Fitting a minibinder to a phage tail assembly protein

A protein surface that mixes oily and charged side chains poses a chemical problem: a binder must cover the nonpolar parts without stripping water from charges it cannot pair. Here the surface belongs to a phage tail assembly protein from Paracoccaceae, and the binder is a helical protein of 76 residues. The structures are predictions, and every statement about binding rests on a computed assessment of their interfaces, with nothing measured.

Target sequence: MAQVLLSRPILRGKTEIAALTLREPGAGEMRGLKLFDILQMDVSALIRLIPRISDPGLSEAEVAGLGPADIAKLGVAVVGFFDGAALTGPDTPTT

Starting binder: SEEERVRIFRRALRLLIIVFREENGIFREAEGEEEEAEEEEAVMRWLRRRLPRLGRIYYRRYREYRRAVEEEEEEQ

In silico complex, binder last:
């Protein structure tokens, strides 16, 4: 689990979302996404992934509306889930 | 392509700089190429501490990025 504090809260009517908790993505949440794109912090990939793993849950439109600082913080948090895995071994695919 | 990889990394690097500045309380932007390069190196060192394995991979991509930038400057 990773907590991310937003520099600019997300507004839902009268409610403000100022922090998100992200869980480690499972295979289901990675469906349709390329790990390479996530590791490069591709914004389009993050917009698709974040809604699947955030608490409170977000829409793609809400993630797409984040400022650069907030999307960057989410990107680094997501990438951090993969650092301890064997995915960095000698057989890492190149693209 | 090499050019595409450099472009992709440049965008990722900009995001990494933003997080680095926020975590380290840095609110002013680097001015000039020398300060920018120094900050980029600091970001790479910070990333390697934060992500020991992926940071090494990112640093290799950073070296490729720097080589491409330096080659472009020499052509002028």
């Amino acid at each position: 689990m990773a907590q991310v504090l937003l520099s600019r809260p997300i507004l839902r009517g009268k409610t403000e979302i100022a922090a998100l908790t992200l869980r480690e993505p499972g295979a289901g949440e990675m469906r349709g996404l390329k790990l390479f794109d996530i590791l490069q912090m591709d914004v389009s990939a993050l917009i698709r992934l974040i809604p699947r793993i955030s608490d409170p849950g977000l829409s793609e439109a809400e993630v797409a509306g984040l400022g650069p600082a907030d999307i960057a913080k989410l990107g680094v948090a997501v990438v951090g889930f993969f650092d301890g895995a064997a995915l960095t071994g000698p057989d890492t695919p190149t693209t | 392509s090499e050019e595409e990889r450099v472009r992709i990394f440049r965008r990722a690097l900009r995001l990494l700089i933003i997080v680095f500045r926020e975590e380290n309380g840095i609110f002013r932007e680097a001015e000039g190429e020398e300060e920018e390069a120094e900050e980029e190196e600091a970001v790479m060192r910070w990333l390697r501490r934060r992500l020991p394995r992926l940071g090494r991979i990112y640093y290799r991509r950073y070296r490729e990025y720097r080589r491409a930038v330096e080659e472009e400057e020499e052509e002028q």

Each mutant is made from the incumbent, the best design so far, and compared with it. Edited residues always belong to the binder.

1. Q: What does Y59→E do, at a helix 3 position with no steady target contact? A: Predicted affinity rises, and this mutant becomes the incumbent. E59 makes no steady contact either, and binder R50 loosens against the target's V76. The contacts do not explain the gain.

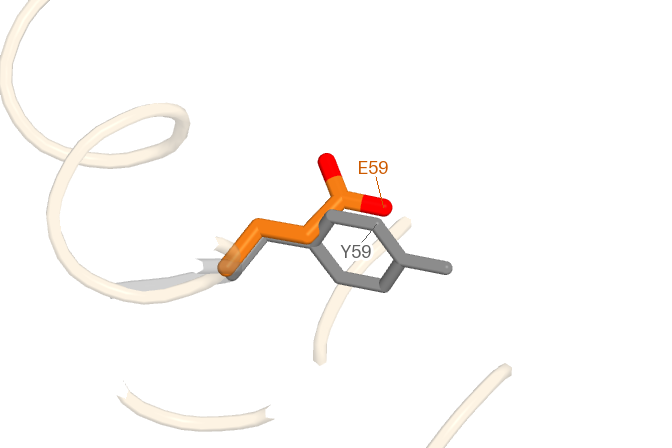
Y59→E, with no target residue near enough to draw; close-ups show old side chains in gray, new ones in orange and target residues in blue. The close-ups each come from a single predicted structure, whose polar contacts are dashed; the description keeps to bonds found in a majority of the models.

2. Q: What happens with L16→F, R50→I and L51→K? L16 rests on the target's M41, R50 grazes its V76, and L51, in a loop, lies against its D83. A: Predicted binding is far weaker, and the model cannot place the binder reliably. Any of the three edits could be responsible.

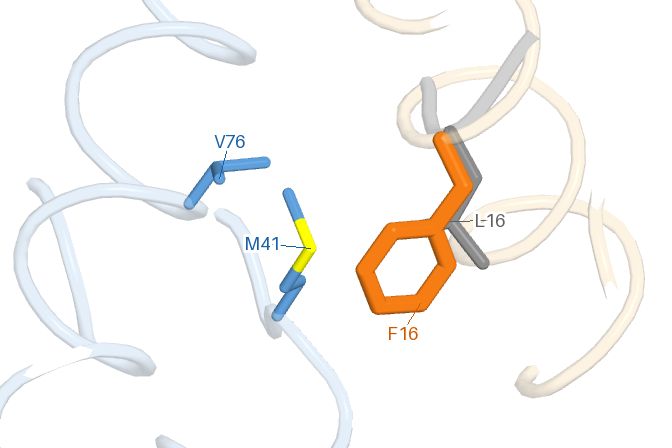
L16→F with target M41 and V76.

3. Q: How does R50→I fare with Y58→I? R50 brushes target V76, while Y58 lies on target V79 and hydrogen-bonds to the backbone of target L39. A: Predicted affinity falls sharply, leaving no trustworthy binding arrangement. Isoleucine cannot supply the tyrosine's hydrogen bond, which may matter, but the edit at 50 is also a suspect.

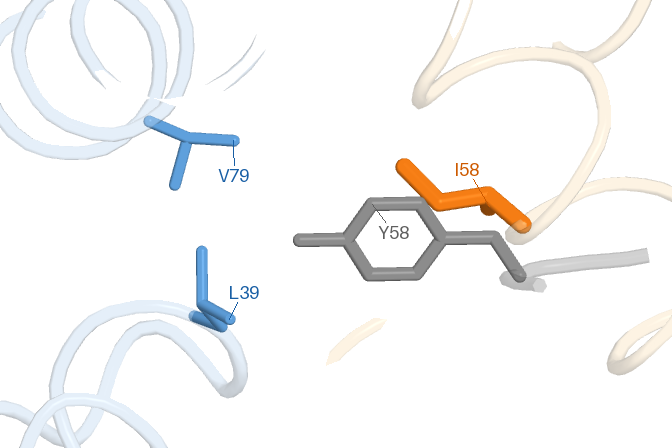
Y58→I with target L39 and V79.

4. Q: What about F9→Y and E22→N? F9 only skims the target's Q40, and E22 lies along its K73, forming a salt bridge. A: The pair is predicted to be strongly deleterious, and the binder's position becomes uncertain. Asparagine is shorter than glutamate and uncharged, so losing the salt bridge is a plausible cause, though F9→Y may contribute.

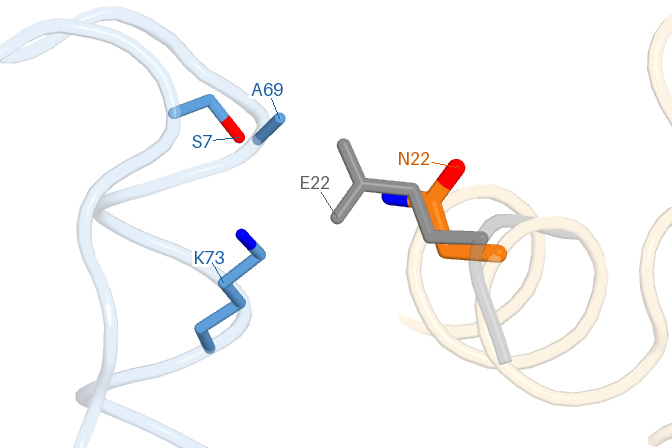
E22→N with target S7, A69 and K73.

5. Q: What follows from L51→I and Y58→I? L51 contacts target D83, and Y58 meets target V79 and the L39 backbone. A: Predicted affinity decreases greatly, with no dependable model of the complex. The backbone hydrogen bond again loses its donor, and a side chain that branches closer to the backbone may fit the loop poorly. The two effects cannot be separated.

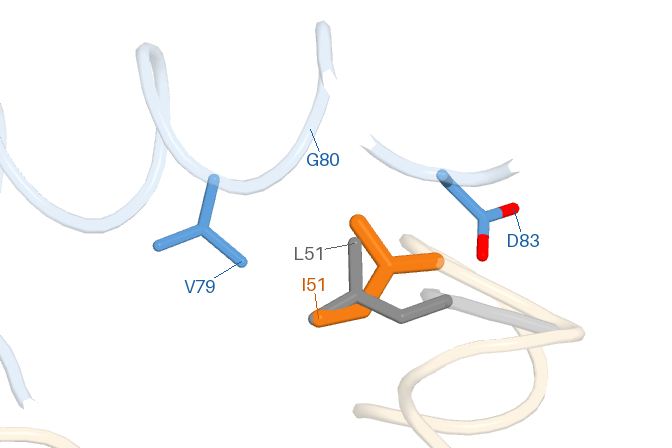
L51→I with target V79, G80 and D83.

6. Q: How do L51→E and R53→L work out? L51 sits against the target's D83; R53 makes a backbone hydrogen bond to D83 and leans on target L87. A: Predicted binding is much weaker, and the docking is unresolved. Adding a negative charge and removing a positive one beside an aspartate could be electrostatically costly.

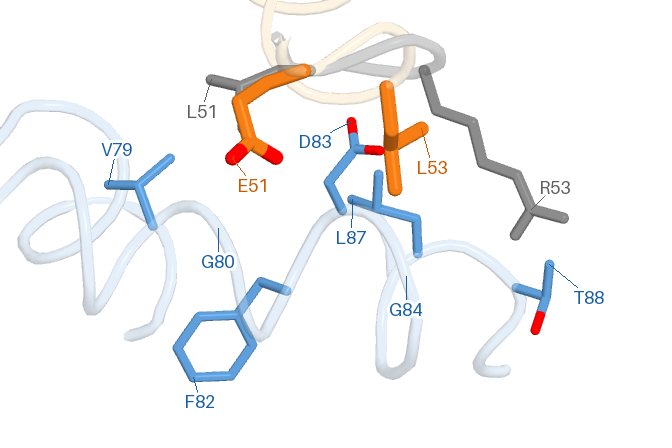
R53→L and L51→E, laid onto the earlier design's pose, with target residues including V79, D83 and L87.

7. Q: What is the effect of R61→M, where the arginine just reaches target F36? A: The edit is predicted to be neutral, so the incumbent stays. M61 settles against the target's F36 and Q40, while binder A12 meets target M41 and binder L51 meets target V79. Methionine is a reasonable neighbor for an aromatic ring, yet the added contacts bring no clear gain.

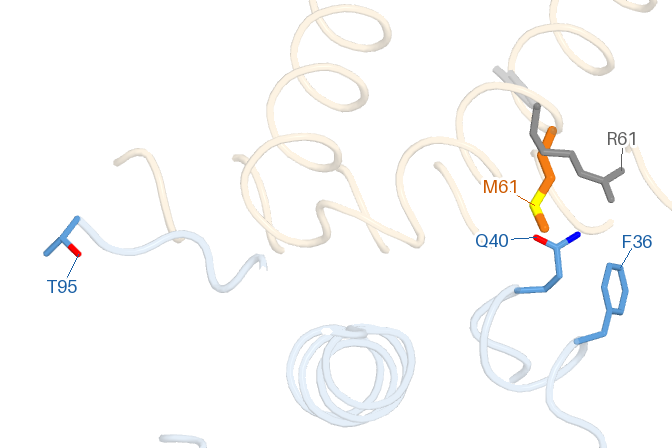
R61→M with target F36, Q40 and T95.

8. Q: What comes of L15→F, E22→L and G55→D? L15 covers target M41 and A72, E22 pairs with target K73, and G55 grazes target D83. A: Predicted affinity falls steeply, and no reliable placement emerges. Each edit has a possible cost: crowding at 15, a lost salt bridge at 22, and like charges meeting at 55.

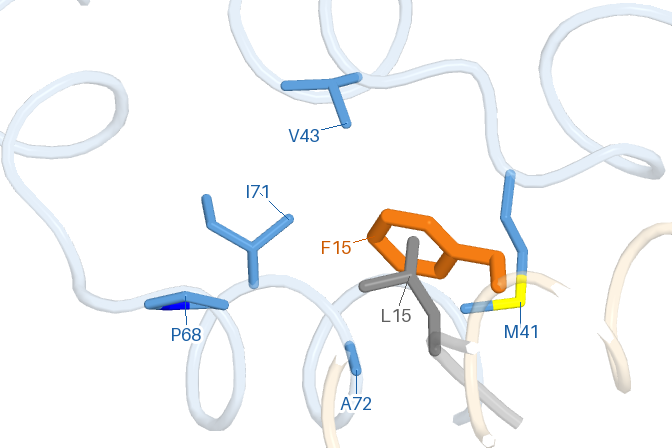
L15→F with target M41, V43, P68, I71 and A72.

9. Q: What does L16→Y do, replacing a leucine that rests on target M41? A: Predicted affinity decreases. Y16 keeps M41 and reaches target V76, and binder L51 picks up target V79, but binder Y58 loses its contact with V79. One reading is that the two tyrosines compete for the same part of the surface.

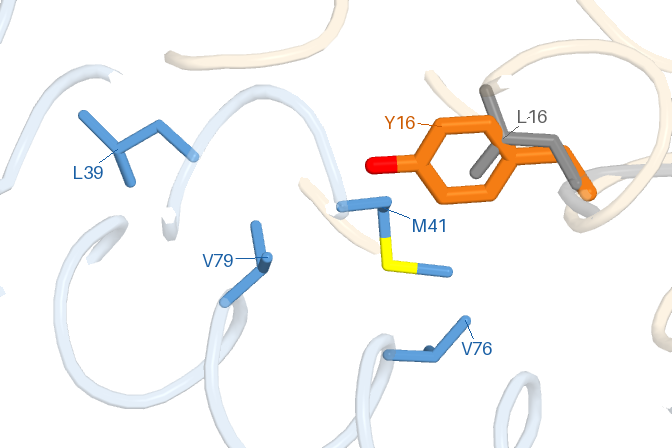
L16→Y with target L39, M41, V76 and V79.

10. Q: And L54→A? The leucine touches the target's L39, V79, D83 and L87, and makes a backbone hydrogen bond to D83. A: Predicted binding is weaker. A54 keeps only the hydrogen bond, and target V79 gains binder L51 while losing binder Y58. In this setting, a methyl group probably leaves too much nonpolar surface uncovered.

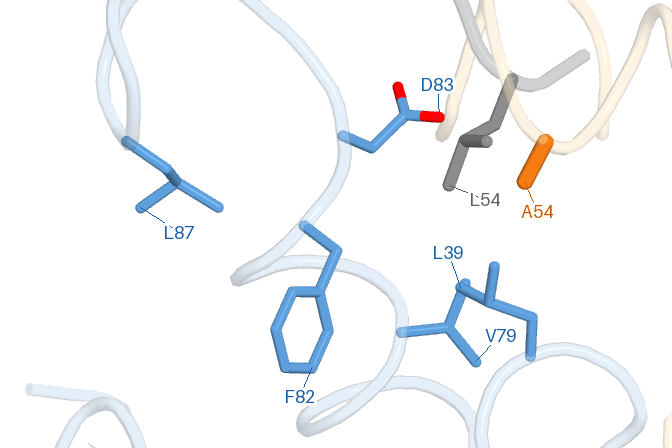
L54→A with target L39, V79, F82, D83 and L87.

11. Q: What happens with R50→M alone, at a helix 2 position that only brushes target V76? A: Predicted affinity drops a long way, although M50 now sits more firmly against V76. The contacts do not account for this. The arginine may matter through overall charge or the binder's own fold, which could also bear on the earlier R50→I mutants.

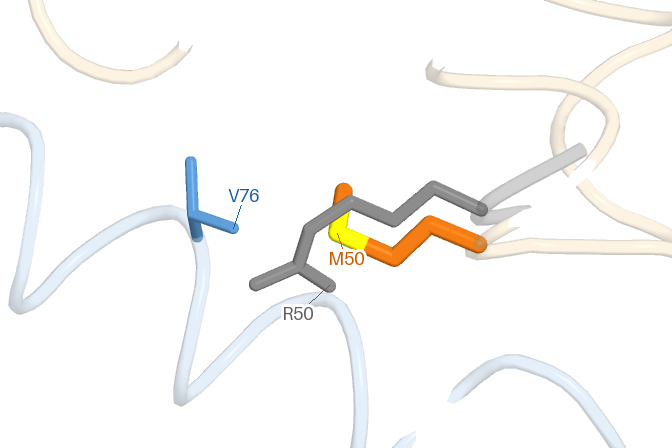
R50→M with target V76.

12. Q: How do I8→R, L54→A and R61→M behave together? I8 lies against target Q40, L54 spans target L39, V79, D83 and L87, and R61 skims target F36. A: Predicted affinity increases, and all three edits pass into the new incumbent. R8 forms salt bridges with the target's D37 and D42, and both touches and hydrogen-bonds to its Q40. A54 and M61 make the same contacts as they do singly, and binder L51 again replaces Y58 on target V79. Since L54→A alone is predicted to be deleterious and R61→M neutral, the new charge pairing is the likeliest source of the gain, though I8→R is not tested alone.

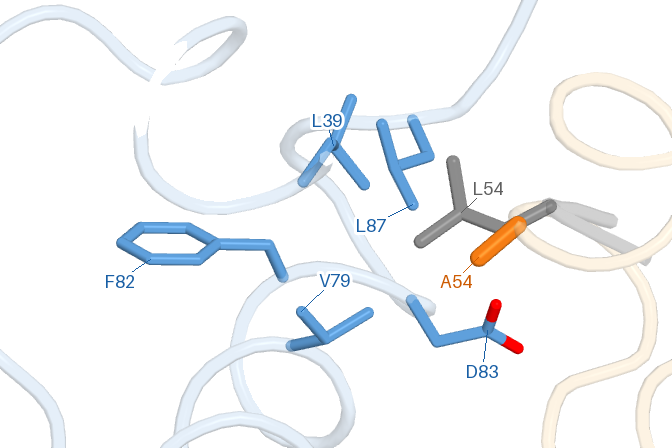
L54→A with target L39, V79, F82, D83 and L87.

13. Q: What about L16→Y with Y58→I? In the incumbent, L16 only grazes target M41 and V76, while Y58 touches target L39 and hydrogen-bonds to its backbone. A: The combination is predicted to be beneficial and becomes the incumbent. Y16 lies on M41 and V76 and takes over the hydrogen bond to L39, which I58 now merely brushes. Binder M61 gains L39 and binder I18 gains target P68; R8 moves against target D37 but loses its hydrogen bond to Q40, and binder A12 leaves target M41. The edits seem complementary, with the smaller residue at 58 making room and Y16 replacing its hydrogen bond. That would fit their poor showing apart, although the background has also changed.

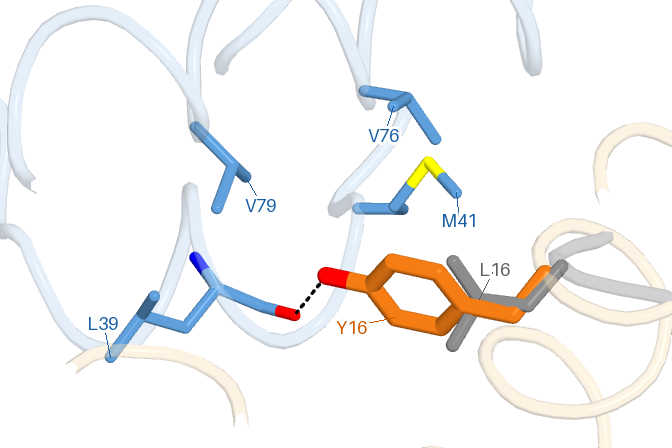
L16→Y with target L39, M41, V76 and V79.

14. Q: What results from I18→V, V19→I and R50→A? I18 contacts the target's P68 and A69, V19 its A72, K73 and V76, and R50 lightly its V76. A: Predicted binding is far weaker. V18 no longer reaches P68, I19 keeps the same partners, and A50 has no steady contact. Among other shifts, binder E22 stops lying along K73. Helix 1 may fit less snugly, but given the R50→M result, removing the arginine could be enough.

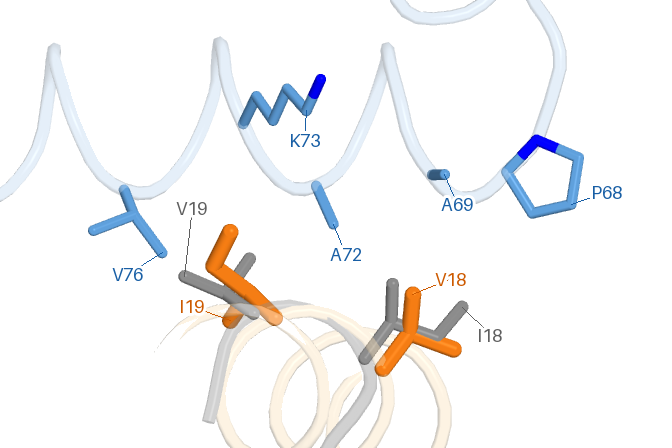
V19→I and I18→V with target P68, A69, A72, K73 and V76.

15. Q: What does E70→A do, at a helix 3 position without a steady target partner? A: Predicted affinity is essentially unchanged, and the edit is not kept. A70 also stays clear of the target, so this charge appears dispensable.

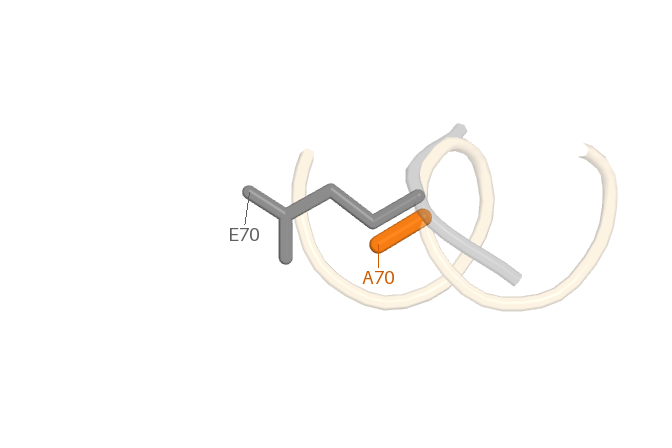
E70→A, with no target residue close enough to draw.

16. Q: How about E2→L and E64→A, in helices 1 and 3, where neither glutamate steadily touches the target? A: The pair is predicted to be neutral, and the incumbent stands. Neither replacement finds a partner, so the added nonpolar surface presumably has nothing on the target to cover.

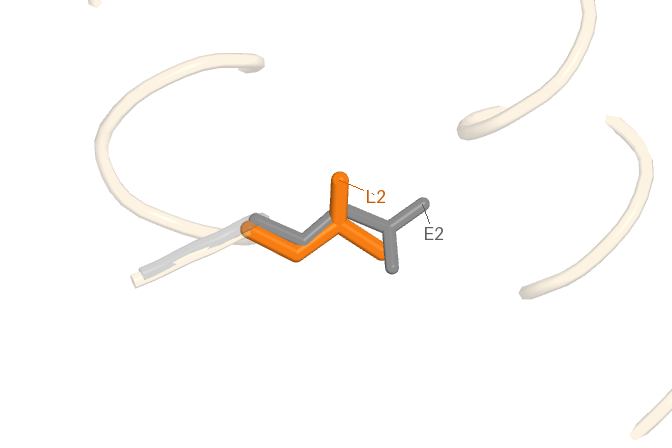
E2→L, with the old binder laid onto the new pose and no target residue within drawing range.

17. Q: What follows from E22→W and P52→R? E22 forms a salt bridge with target K73, and P52 just touches target D83. A: Predicted affinity decreases sharply. W22 lies against K73 without the salt bridge, and R52 makes a backbone hydrogen bond to D83. Binder I18 loses target P68, and R8 sits less closely against target D37. The missing charge pair is a likely cost, as is losing a proline that may shape the start of helix 3.

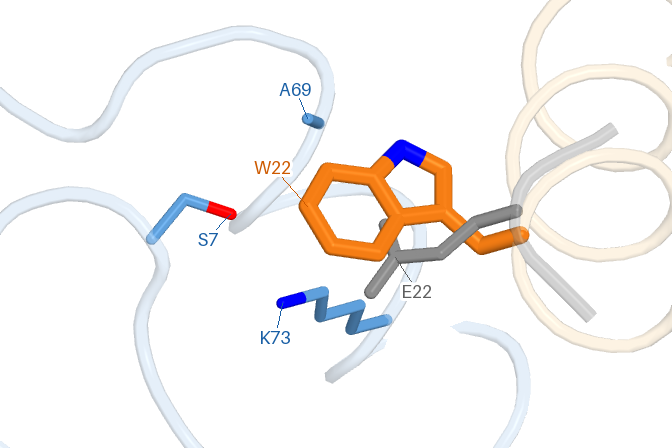
E22→W with target S7, A69 and K73.

18. Q: What is the effect of R8→K and P52→I? R8 bridges the target's D37 and D42 and touches its Q40, while P52 grazes its D83. A: This mutant is predicted to be strongly deleterious. K8 keeps only the D37 salt bridge, and I52 makes a backbone hydrogen bond to D83. Lysine's compact amine may be unable to span both aspartates as arginine's broad guanidinium group does, but the proline is gone too, so the cause is uncertain.

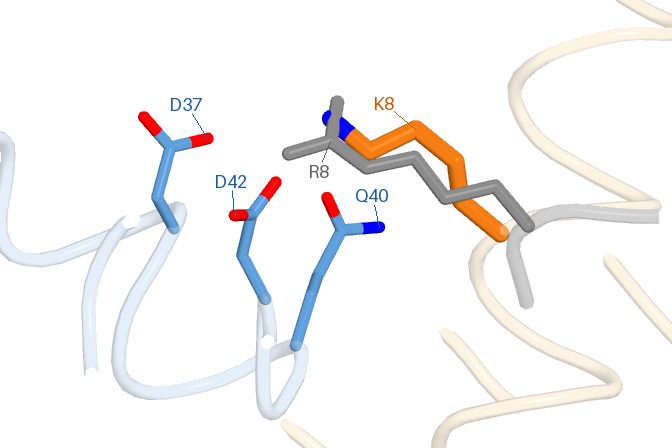
R8→K with target D37, Q40 and D42.

19. Q: What happens with E38→A, at a helix 2 position with no steady target contact? A: Predicted affinity holds about level, and the edit is set aside. A38 makes no steady contact either, consistent with a position outside the interface.

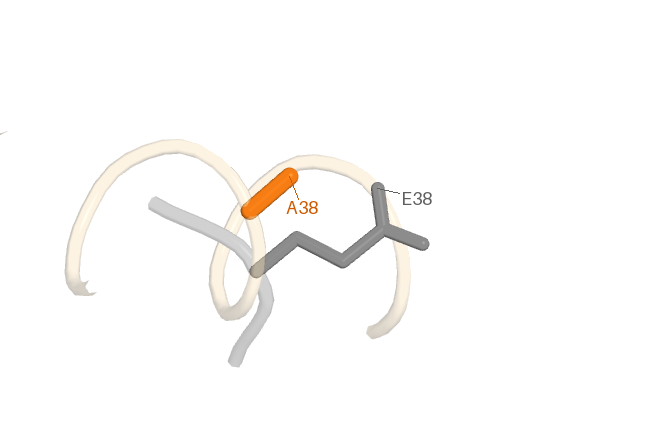
E38→A, with no target residue near enough to show.

The best design overall is mutant 13, which carries I8→R, L16→Y, L54→A, Y58→I, Y59→E and R61→M. Its predicted binding is far stronger than that of the starting binder, and its interface is modelled with confidence.

Final binder: SEEERVRRFRRALRLYIIVFREENGIFREAEGEEEEAEEEEAVMRWLRRRLPRAGRIIERMYREYRRAVEEEEEEQ

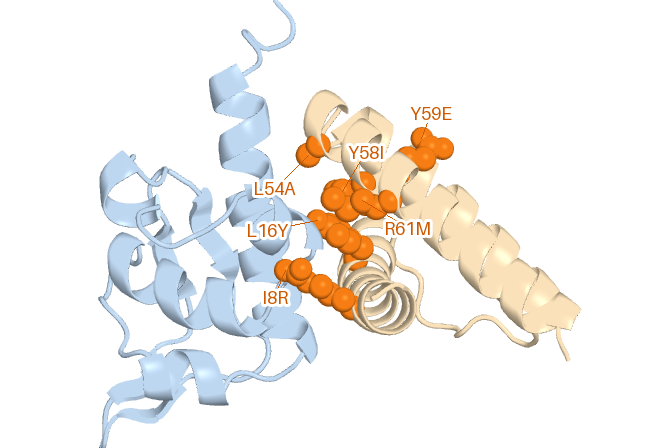
The final complex, with the target in pale blue, the binder in pale orange and side chains that differ from the start as orange spheres.

For this target, the predictions favor a nonpolar center flanked by paired charges. On binder helix 1, L15, I18 and V19 cover the target's M41, P68, A69, A72 and V76. At one end, arginine at binder position 8 engages target D37 and D42; at the other, glutamate at 22 pairs with target K73. The target's L39 backbone appears to want one tyrosine partner, supplied in the best design by Y16, with a smaller residue at 58.

Farther along the binder, L51 lies on target V79 and D83, and positions 53 and 54 make backbone hydrogen bonds to D83. Nonpolar I57 and M61 cover target L39, with M61 also reaching F36 and Q40. Alanine at 54 is part of the best combination, but is predicted to weaken binding when introduced alone.

The predictions argue against replacing R50, despite its slight contact. They also discourage replacing binder R8, E22, L51 or P52, or adding acids near target D83, though that evidence comes from combined edits. Removing the binder's outlying glutamates at 2, 38, 64 and 70 makes little predicted difference.